Interviewer: The target is carbon monoxide dehydrogenase subunit G from Paracoccaceae: MNLTTRTRLDDCPADIYARLSDPARLAHLNDSMQVIPTDPDAWTVKAQMNGADVEADLVCTVREAPDRLIYQATAQGLVITLEFVLSEEGDGTDLTVVLDFAGASMKGKMLMQGLKLMAPKMQTGLDKMVYKLARPT

The starting binder is a nanobody: QVQLVESGGGLVQPGGSLRLSCAASGSTSSIYFMGWYRQAPGEQRESVASMVPPFLTDYADSVKGRFTISRDNAKNTVALQMNSLKPEDTAVYYCHALALIDDRNYEYWGQGTQVTVSS

Computed backbone of the complex, before any changes:
């Protein structure tokens, strides 16, 4: 399953890249979210969602400053890939974000079926996440 | 196989509240999607609230802010809290589930529970 958001931002690519390269900012999305470094370019993310404790392993797999970042997460048997592509546009940035989901286990395949049924909700969630993470706090 | 049993329906005055419960039994580990549908007399069955545990919930526009879907993991149940009820919420409410078994989708429905909102 693949979702895409494209947006224009006023800040330059280097500034946006710096914000997107800091997973600690995920804690601003949800008060229950904890981002715990485990290794260079690796974190454990813990959160409470809909009354359940959720945990994900997060890694940054590509760092091509200031043009490109790729993160990969695993949670609940899903493999989640988040790619940020930044290019100059005038004094600002053209940001493209691609979110991909794949089921790596039986539980993950089941979850993927449900997420496909809620694709508009997933798209809204992606748009909100990008808005919050790409902008200054 | 999966069996779904609703409870908690009844008669309530406008502005009142009800809590519906749906107990799932059988092959419940195969369920990936649960929700509530309703059907008023002479109308088509419509989605009210749905859940992909643990990540996502979604609601019909007509019930947003008034209804809340939740899951009780210990009892393998899904509940619908209905607040600020209106006469147009009068319907039979059905529990609904989708399960994935051997790469095939299966759909299950409860028998329904009547909700009546009337003065």
């Amino acid at each position: 399953m693949n979702l895409t958001t494209r947006t224009r931002l006023d800040d330059c690519p280097a500034d946006i890249y710096a914000r997107l390269s800091d997973p600690a900012r995920l804690a601003h999305l949800n008060d229950s979210m904890q981002v715990i470094p485990t290794d260079p370019d690796a974190w454990t993310v813990k959160a409470q969602m809909n009354g359940a404790d959720v945990e994900a392993d997060l890694v940054c797999t590509v760092r091509e400053a200031p043009d490109r970042l790729i993160y990969q997460a695993t949670a609940q048997g899903l493999v989640i890939t988040l790619e940020f592509v930044l290019s100059e546009e005038g004094d600002g940035t053209d940001l493209t974000v691609v979110l991909d989901f794949a089921g790596a286990s039986m539980k993950g395949k089941m979850l993927m079926q449900g997420l496909k049924l809620m694709a508009p909700k997933m798209q809204t969630g992606l748009d909100k996440m990008v808005y919050k993470l790409a902008r200054p706090t | 196989q999966v069996q779904l049993v609703e409870s908690g329906g009844g008669l309530v005055q406008p502005g009142g509240s009800l809590r519906l419960s749906c107990a799932a039994s059988g092959s419940t580990s195969s369920i990936y999607f649960m929700g509530w549908y309703r059907q008023a007399p002479g109308e088509q069955r419509e989605s009210v609230a749905s859940m992909v545990p643990p990540f996502l919930t979604d609601y019909a526009d007509s019930v947003k802010g008034r209804f809340t879907i939740s899951r009780d993991n210990a009892k393998n149940t899904v509940a619908l809290q209905m607040n600020s009820l209106k006469p147009e919420d009068t319907a039979v409410y059905y529990c609904h589930a989708l399960a994935l078994i051997d790469d095939r989708n299966y759909e299950y429905w409860g028998q329904g529970t009547q909700v009546t909102v009337s003065s």

Where do they meet?

Designer: The site combines a largely hydrophobic helical stretch of the target, M110 to M122, with its strand residues M49, A52, V54 and L78 and loop residues N50 and Q76. The binder's CDR2 spans both parts, while CDR1 and CDR3 rest on the helical stretch. Numbering is sequential along each chain, not an antibody scheme. Every structure and every effect on binding here comes from computation rather than measurement.

Interviewer: What happens with F55D and T57S, in CDR2?

Designer: The mutant ranks far worse than the start. Binder F55 lies against target M49, Q76 and L111, but the mutant has no reliable pose. Putting a charge among mostly nonpolar neighbours is a plausible cause, though the two edits aren't separated.

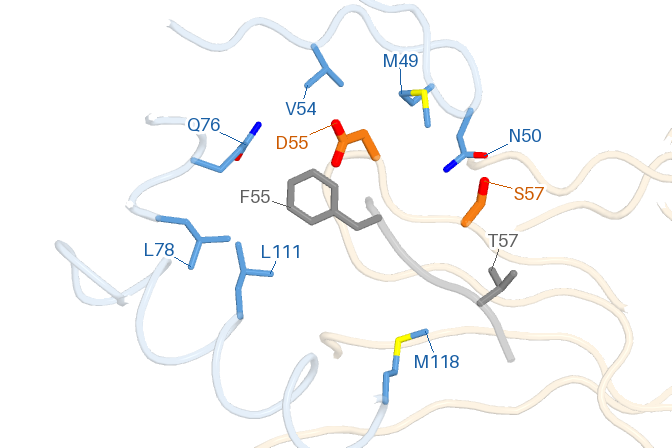
Binder edits F55D and T57S near target M49, N50, Q76 and L111, with old side chains gray, new ones orange and target residues blue. Throughout, dashed lines are the polar contacts of just the one model drawn; only those that persist from model to model count as bonds in the text.

Interviewer: And S30I in CDR1 with P54S in CDR2?

Designer: This comes out far behind, again without a dependable pose. Originally, binder S30 only grazes target M110, whereas P54 contacts target V54 and hydrogen-bonds through its backbone to N50. Losing proline's rigidity may loosen that loop, but S30I could contribute.

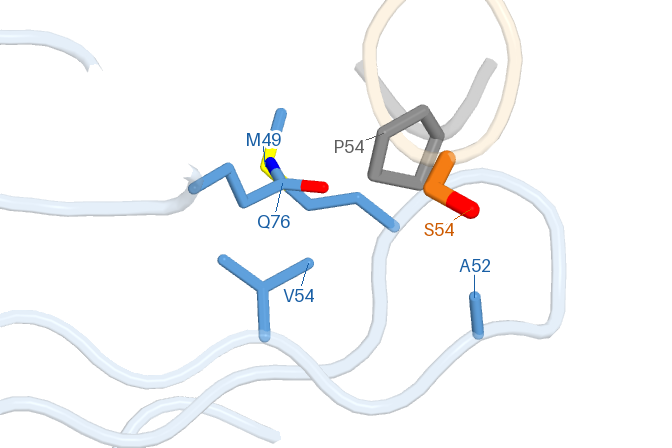
P54S beside target M49, A52, V54 and Q76.

Interviewer: What about S50K with P53F, both in CDR2?

Designer: The pair ranks better and becomes the incumbent. Both positions stay peripheral: K50 brushes target L117 as well as M118, and F53, like the proline, skims L111. Elsewhere, binder N105 gains a hydrogen bond to target Q113 and L100 reaches K109 and Q113, although F55 loses L111 and L56 loses M122. The benefit may be indirect, through CDR3.

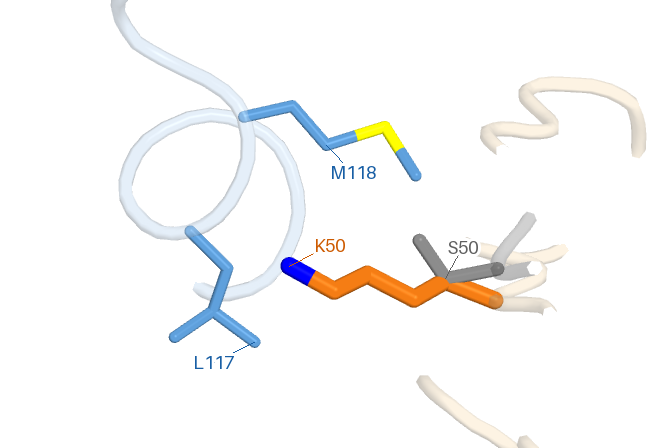
S50K beside target L117 and M118.

Interviewer: Suppose the reversal K50S comes with F55V.

Designer: That is predicted to diminish binding relative to the incumbent. V55 keeps phenylalanine's contacts with target M49 and V54 and the backbone bond to N50, while serine gives up only a faint touch on L117. These contacts don't reveal which edit is responsible.

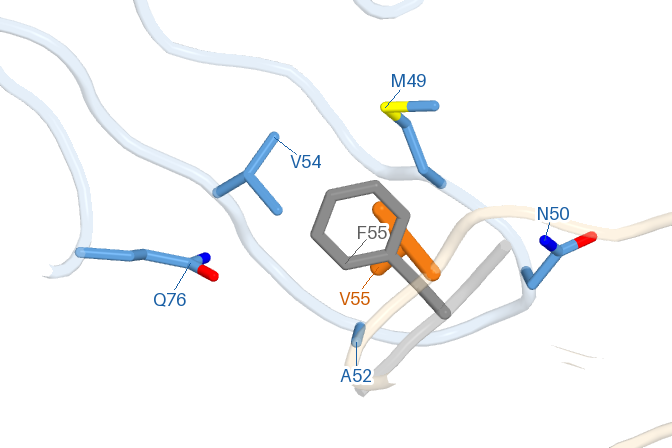
F55V among target M49, N50 and V54.

Interviewer: How does I31F in CDR1 fare with L56V in CDR2?

Designer: It comes out ahead in the prediction, and both edits carry forward. Where leucine packs only against target L115, valine meets L115, M118, K121 and M122. Binder F33, V52 and F53 also gain packing, though F55 and T57 lose backbone hydrogen bonds. Position 31 still hardly reaches target M110, so I suspect the compact valine lets the loop settle against the helix, but that edit isn't isolated.

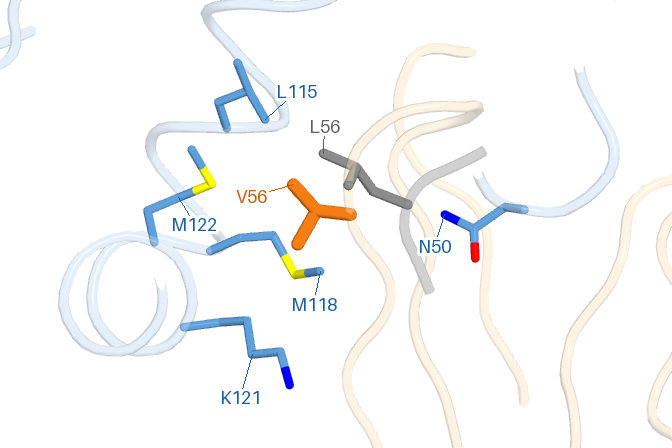
L56V with target L115, M118, K121 and M122.

Interviewer: What does F55Y do on its own?

Designer: It ranks far worse. The incumbent's F55 nestles among target M49, Q76, L78 and L111; with tyrosine, no trustworthy pose emerges. The only addition is a hydroxyl, suggesting that this patch tolerates extra length or polarity poorly.

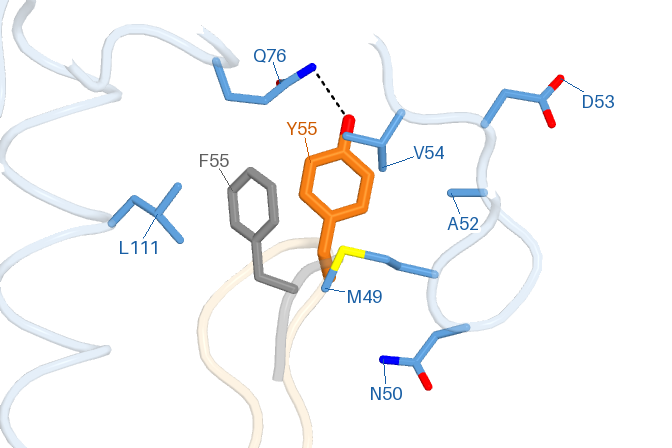
F55Y near target M49, V54, Q76 and L111.

Interviewer: And F53H?

Designer: It ranks about level, so F53 stays. Phenylalanine rests on target A52, while histidine only skirts N50, A52 and L111, and binder V56 loses target L115. That packing on A52 appears dispensable.

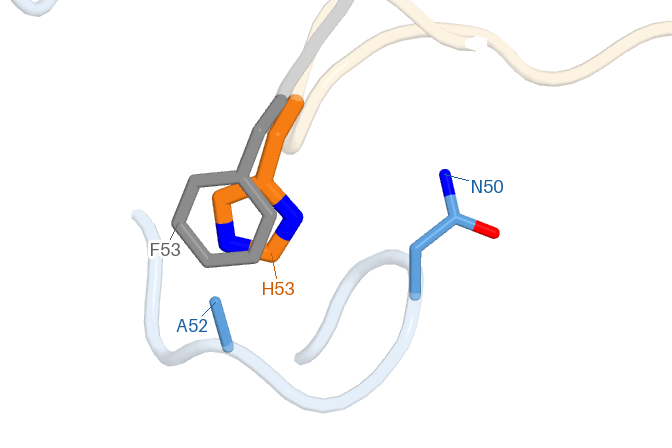
F53H beside target N50 and A52.

Interviewer: What about adding a charge to CDR2 with T57D?

Designer: The prediction is essentially unchanged, and T57 stays. Either residue lightly touches target N50, M118 and K121, and binder V56 again loses L115. Aspartate can pair with lysine, but no salt bridge to K121 appears.

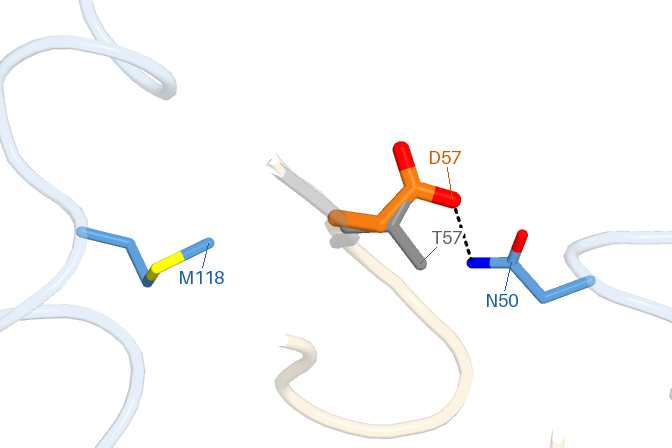
T57D near target N50 and M118.

Interviewer: Over in CDR1, how does F33W fare?

Designer: It is predicted to destabilize the complex. Tryptophan covers the same target residues as phenylalanine, L117 and M118, while binder V56 loses target L115 and binder D58 loses K121. The larger ring finds no new partner and may nudge CDR2 away from the helix.

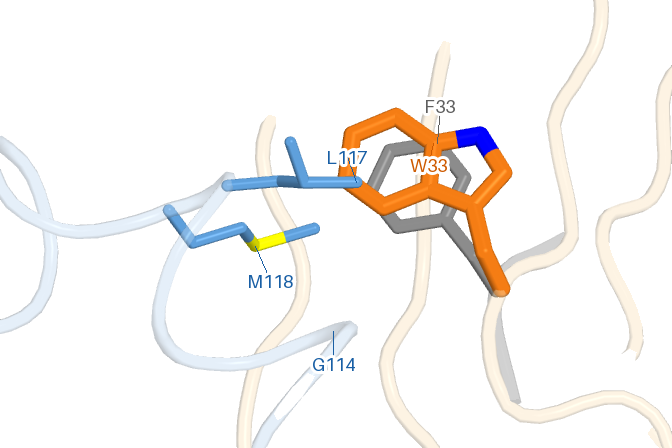
F33W with target G114, L117 and M118.

Interviewer: And T57A, back in CDR2?

Designer: That falls far behind the incumbent. Of threonine's light contacts, alanine keeps only target N50. Packing also rearranges: binder Y32, F33 and V52 lose target G114, M118 and L115 respectively, while Y32 and F53 find other helical partners. Since aspartate is tolerated, a polar side chain here may support the loop's shape.

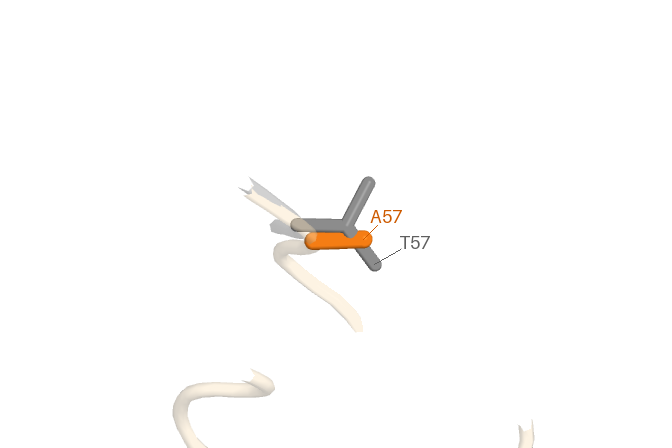
T57A, with the old binder laid onto the new pose.

Interviewer: What if V56L is combined with L98D in CDR3?

Designer: The mutant ranks worse. Leucine at 56 keeps target L115, M118 and M122 but drops K121. Position 98 remains at the fringe of target L117, now placing a charge near a hydrophobic side chain. Either change could be the cost.

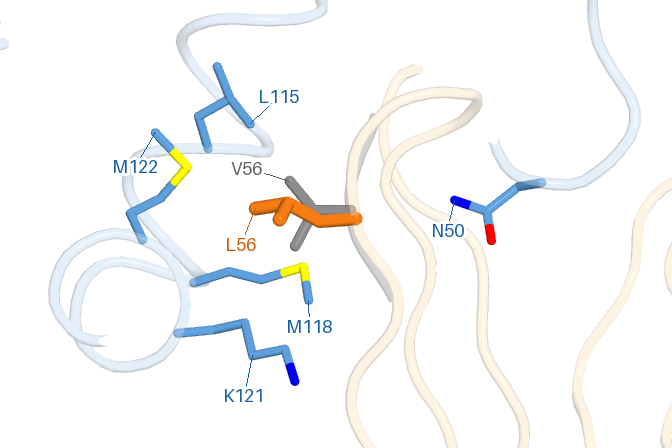
V56L among target L115, M118, K121 and M122.

Interviewer: How about P54W?

Designer: It is predicted to diminish binding sharply. Tryptophan keeps the backbone bond to target N50, adds a hydrogen bond to the M49 backbone, and lies on N50 and A52 instead of V54. However, binder F33, V52 and F53 lose target M118, L115 and A52 respectively. The local gains apparently can't make up for a loop that sits differently without its proline.

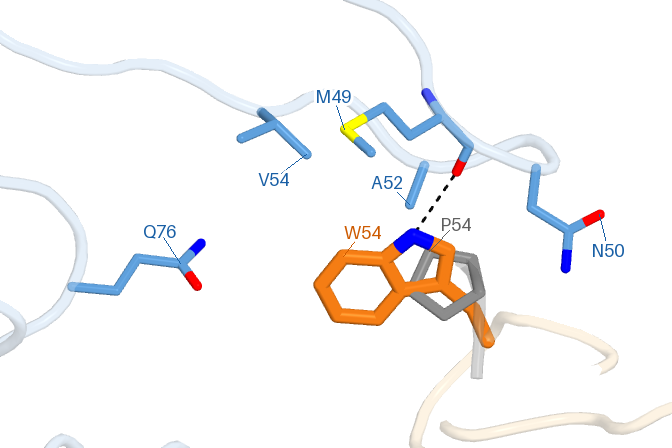
P54W near target M49, N50, A52 and V54, with the old binder laid onto the new pose.

Interviewer: And V56Y together with L98I?

Designer: They come out far behind. Tyrosine retains target M118 and K121 but loses valine's L115 and M122, and I98 makes no lasting contact. The whole pose shifts, with binder Y32, F33 and V52 each losing a helical partner despite gains elsewhere. Tyrosine may be too bulky here, although L98I could share the blame.

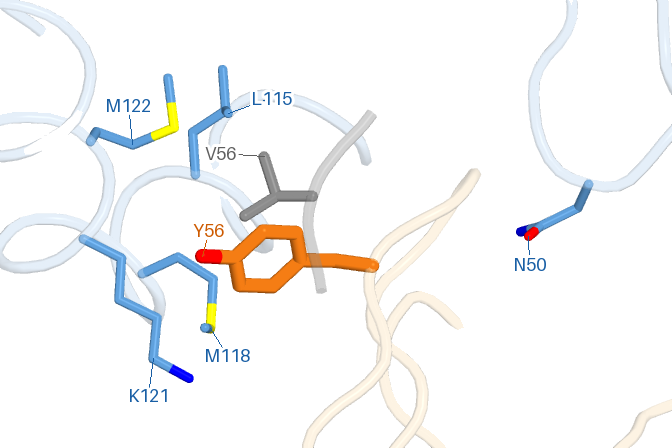
V56Y beside target L115, M118, K121 and M122.

Interviewer: What do V52L and F55M do in CDR2?

Designer: They are predicted to destabilize the complex greatly. Position 52 trades target L111 for M118, and methionine keeps only M49 of phenylalanine's partners. Binder Y32 loses target Q113 and G114, and new contacts elsewhere don't compensate. Glycine lets neighbours approach closely, so a longer side chain over G114 might disturb the fit, but neither edit appears alone.

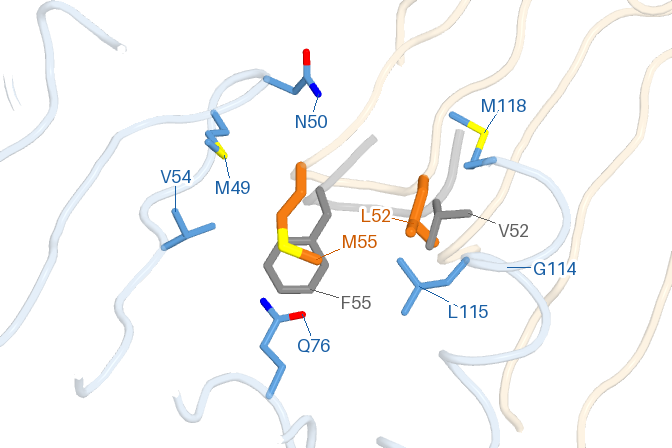
V52L and F55M with target M49, G114, L115 and M118.

Interviewer: What about F55L by itself?

Designer: It is predicted to boost binding and becomes the incumbent. Leucine gives up target M49, Q76, L78 and L111 and settles on L115, which binder V56 releases. The contacts alone don't explain the gain; perhaps leucine's shape fits the helix with less strain.

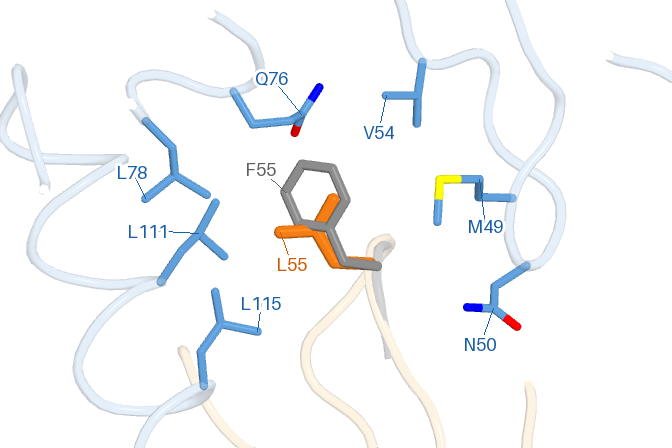
F55L among target M49, Q76, L78, L111 and L115.

Interviewer: And T57D with I101E in CDR3?

Designer: The mutant roughly ties with the incumbent, so neither edit is kept. Position 57 still grazes target N50, M118 and K121, and 101 has no persistent contact either way. Binder M51 gains target N50 while D58 loses M118. Both charges probably stay exposed to solvent.

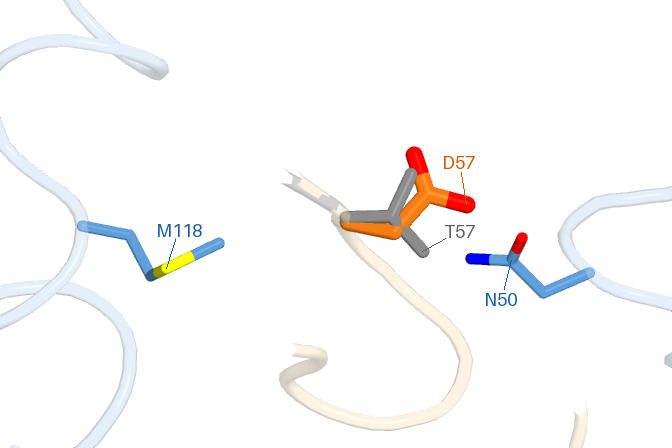
T57D beside target N50 and M118.

Interviewer: Which design ranks best overall?

Designer: The one carrying I31F, S50K, P53F, F55L and L56V, which ranks far better than the start and has a confidently predicted interface: QVQLVESGGGLVQPGGSLRLSCAASGSTSSFYFMGWYRQAPGEQRESVAKMVFPLVTDYADSVKGRFTISRDNAKNTVALQMNSLKPEDTAVYYCHALALIDDRNYEYWGQGTQVTVSS

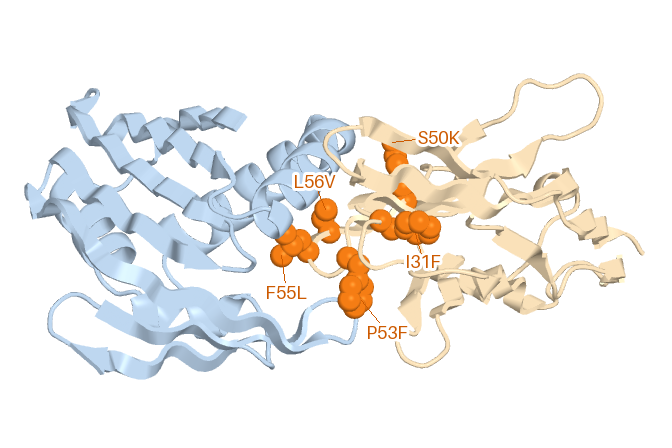
The final complex, with the target pale blue, the binder pale orange and side chains that differ from the start as orange spheres.

Interviewer: So what does this target want from a binder?

Designer: The predictions favor closely fitted hydrophobic side chains along its helical stretch. Binder Y32 covers target M110, Q113 and G114, F33 covers L117 and M118, and V52, L55 and V56 together span G114, L115, M118, K121 and M122. Binder P54 holds the neighbouring strands and loops, with a backbone bond to target N50. Around that core, binder K50 and D58 lean on target M118, L100 meets M110, and N105 hydrogen-bonds to Q113.

Among the residues tried, they favor phenylalanine at binder position 33, proline at 54, leucine at 55 and, on evidence from paired edits, valine at 52 and 56. Histidine at 53 and acidic residues at 57 and 101 are tolerated without benefit. They disfavor tryptophan at 33 or 54, tyrosine at 55, alanine at 57, and probably aspartate at 55 and tyrosine at 56. In this core, modelled binding seems to depend more on shape than on added bulk.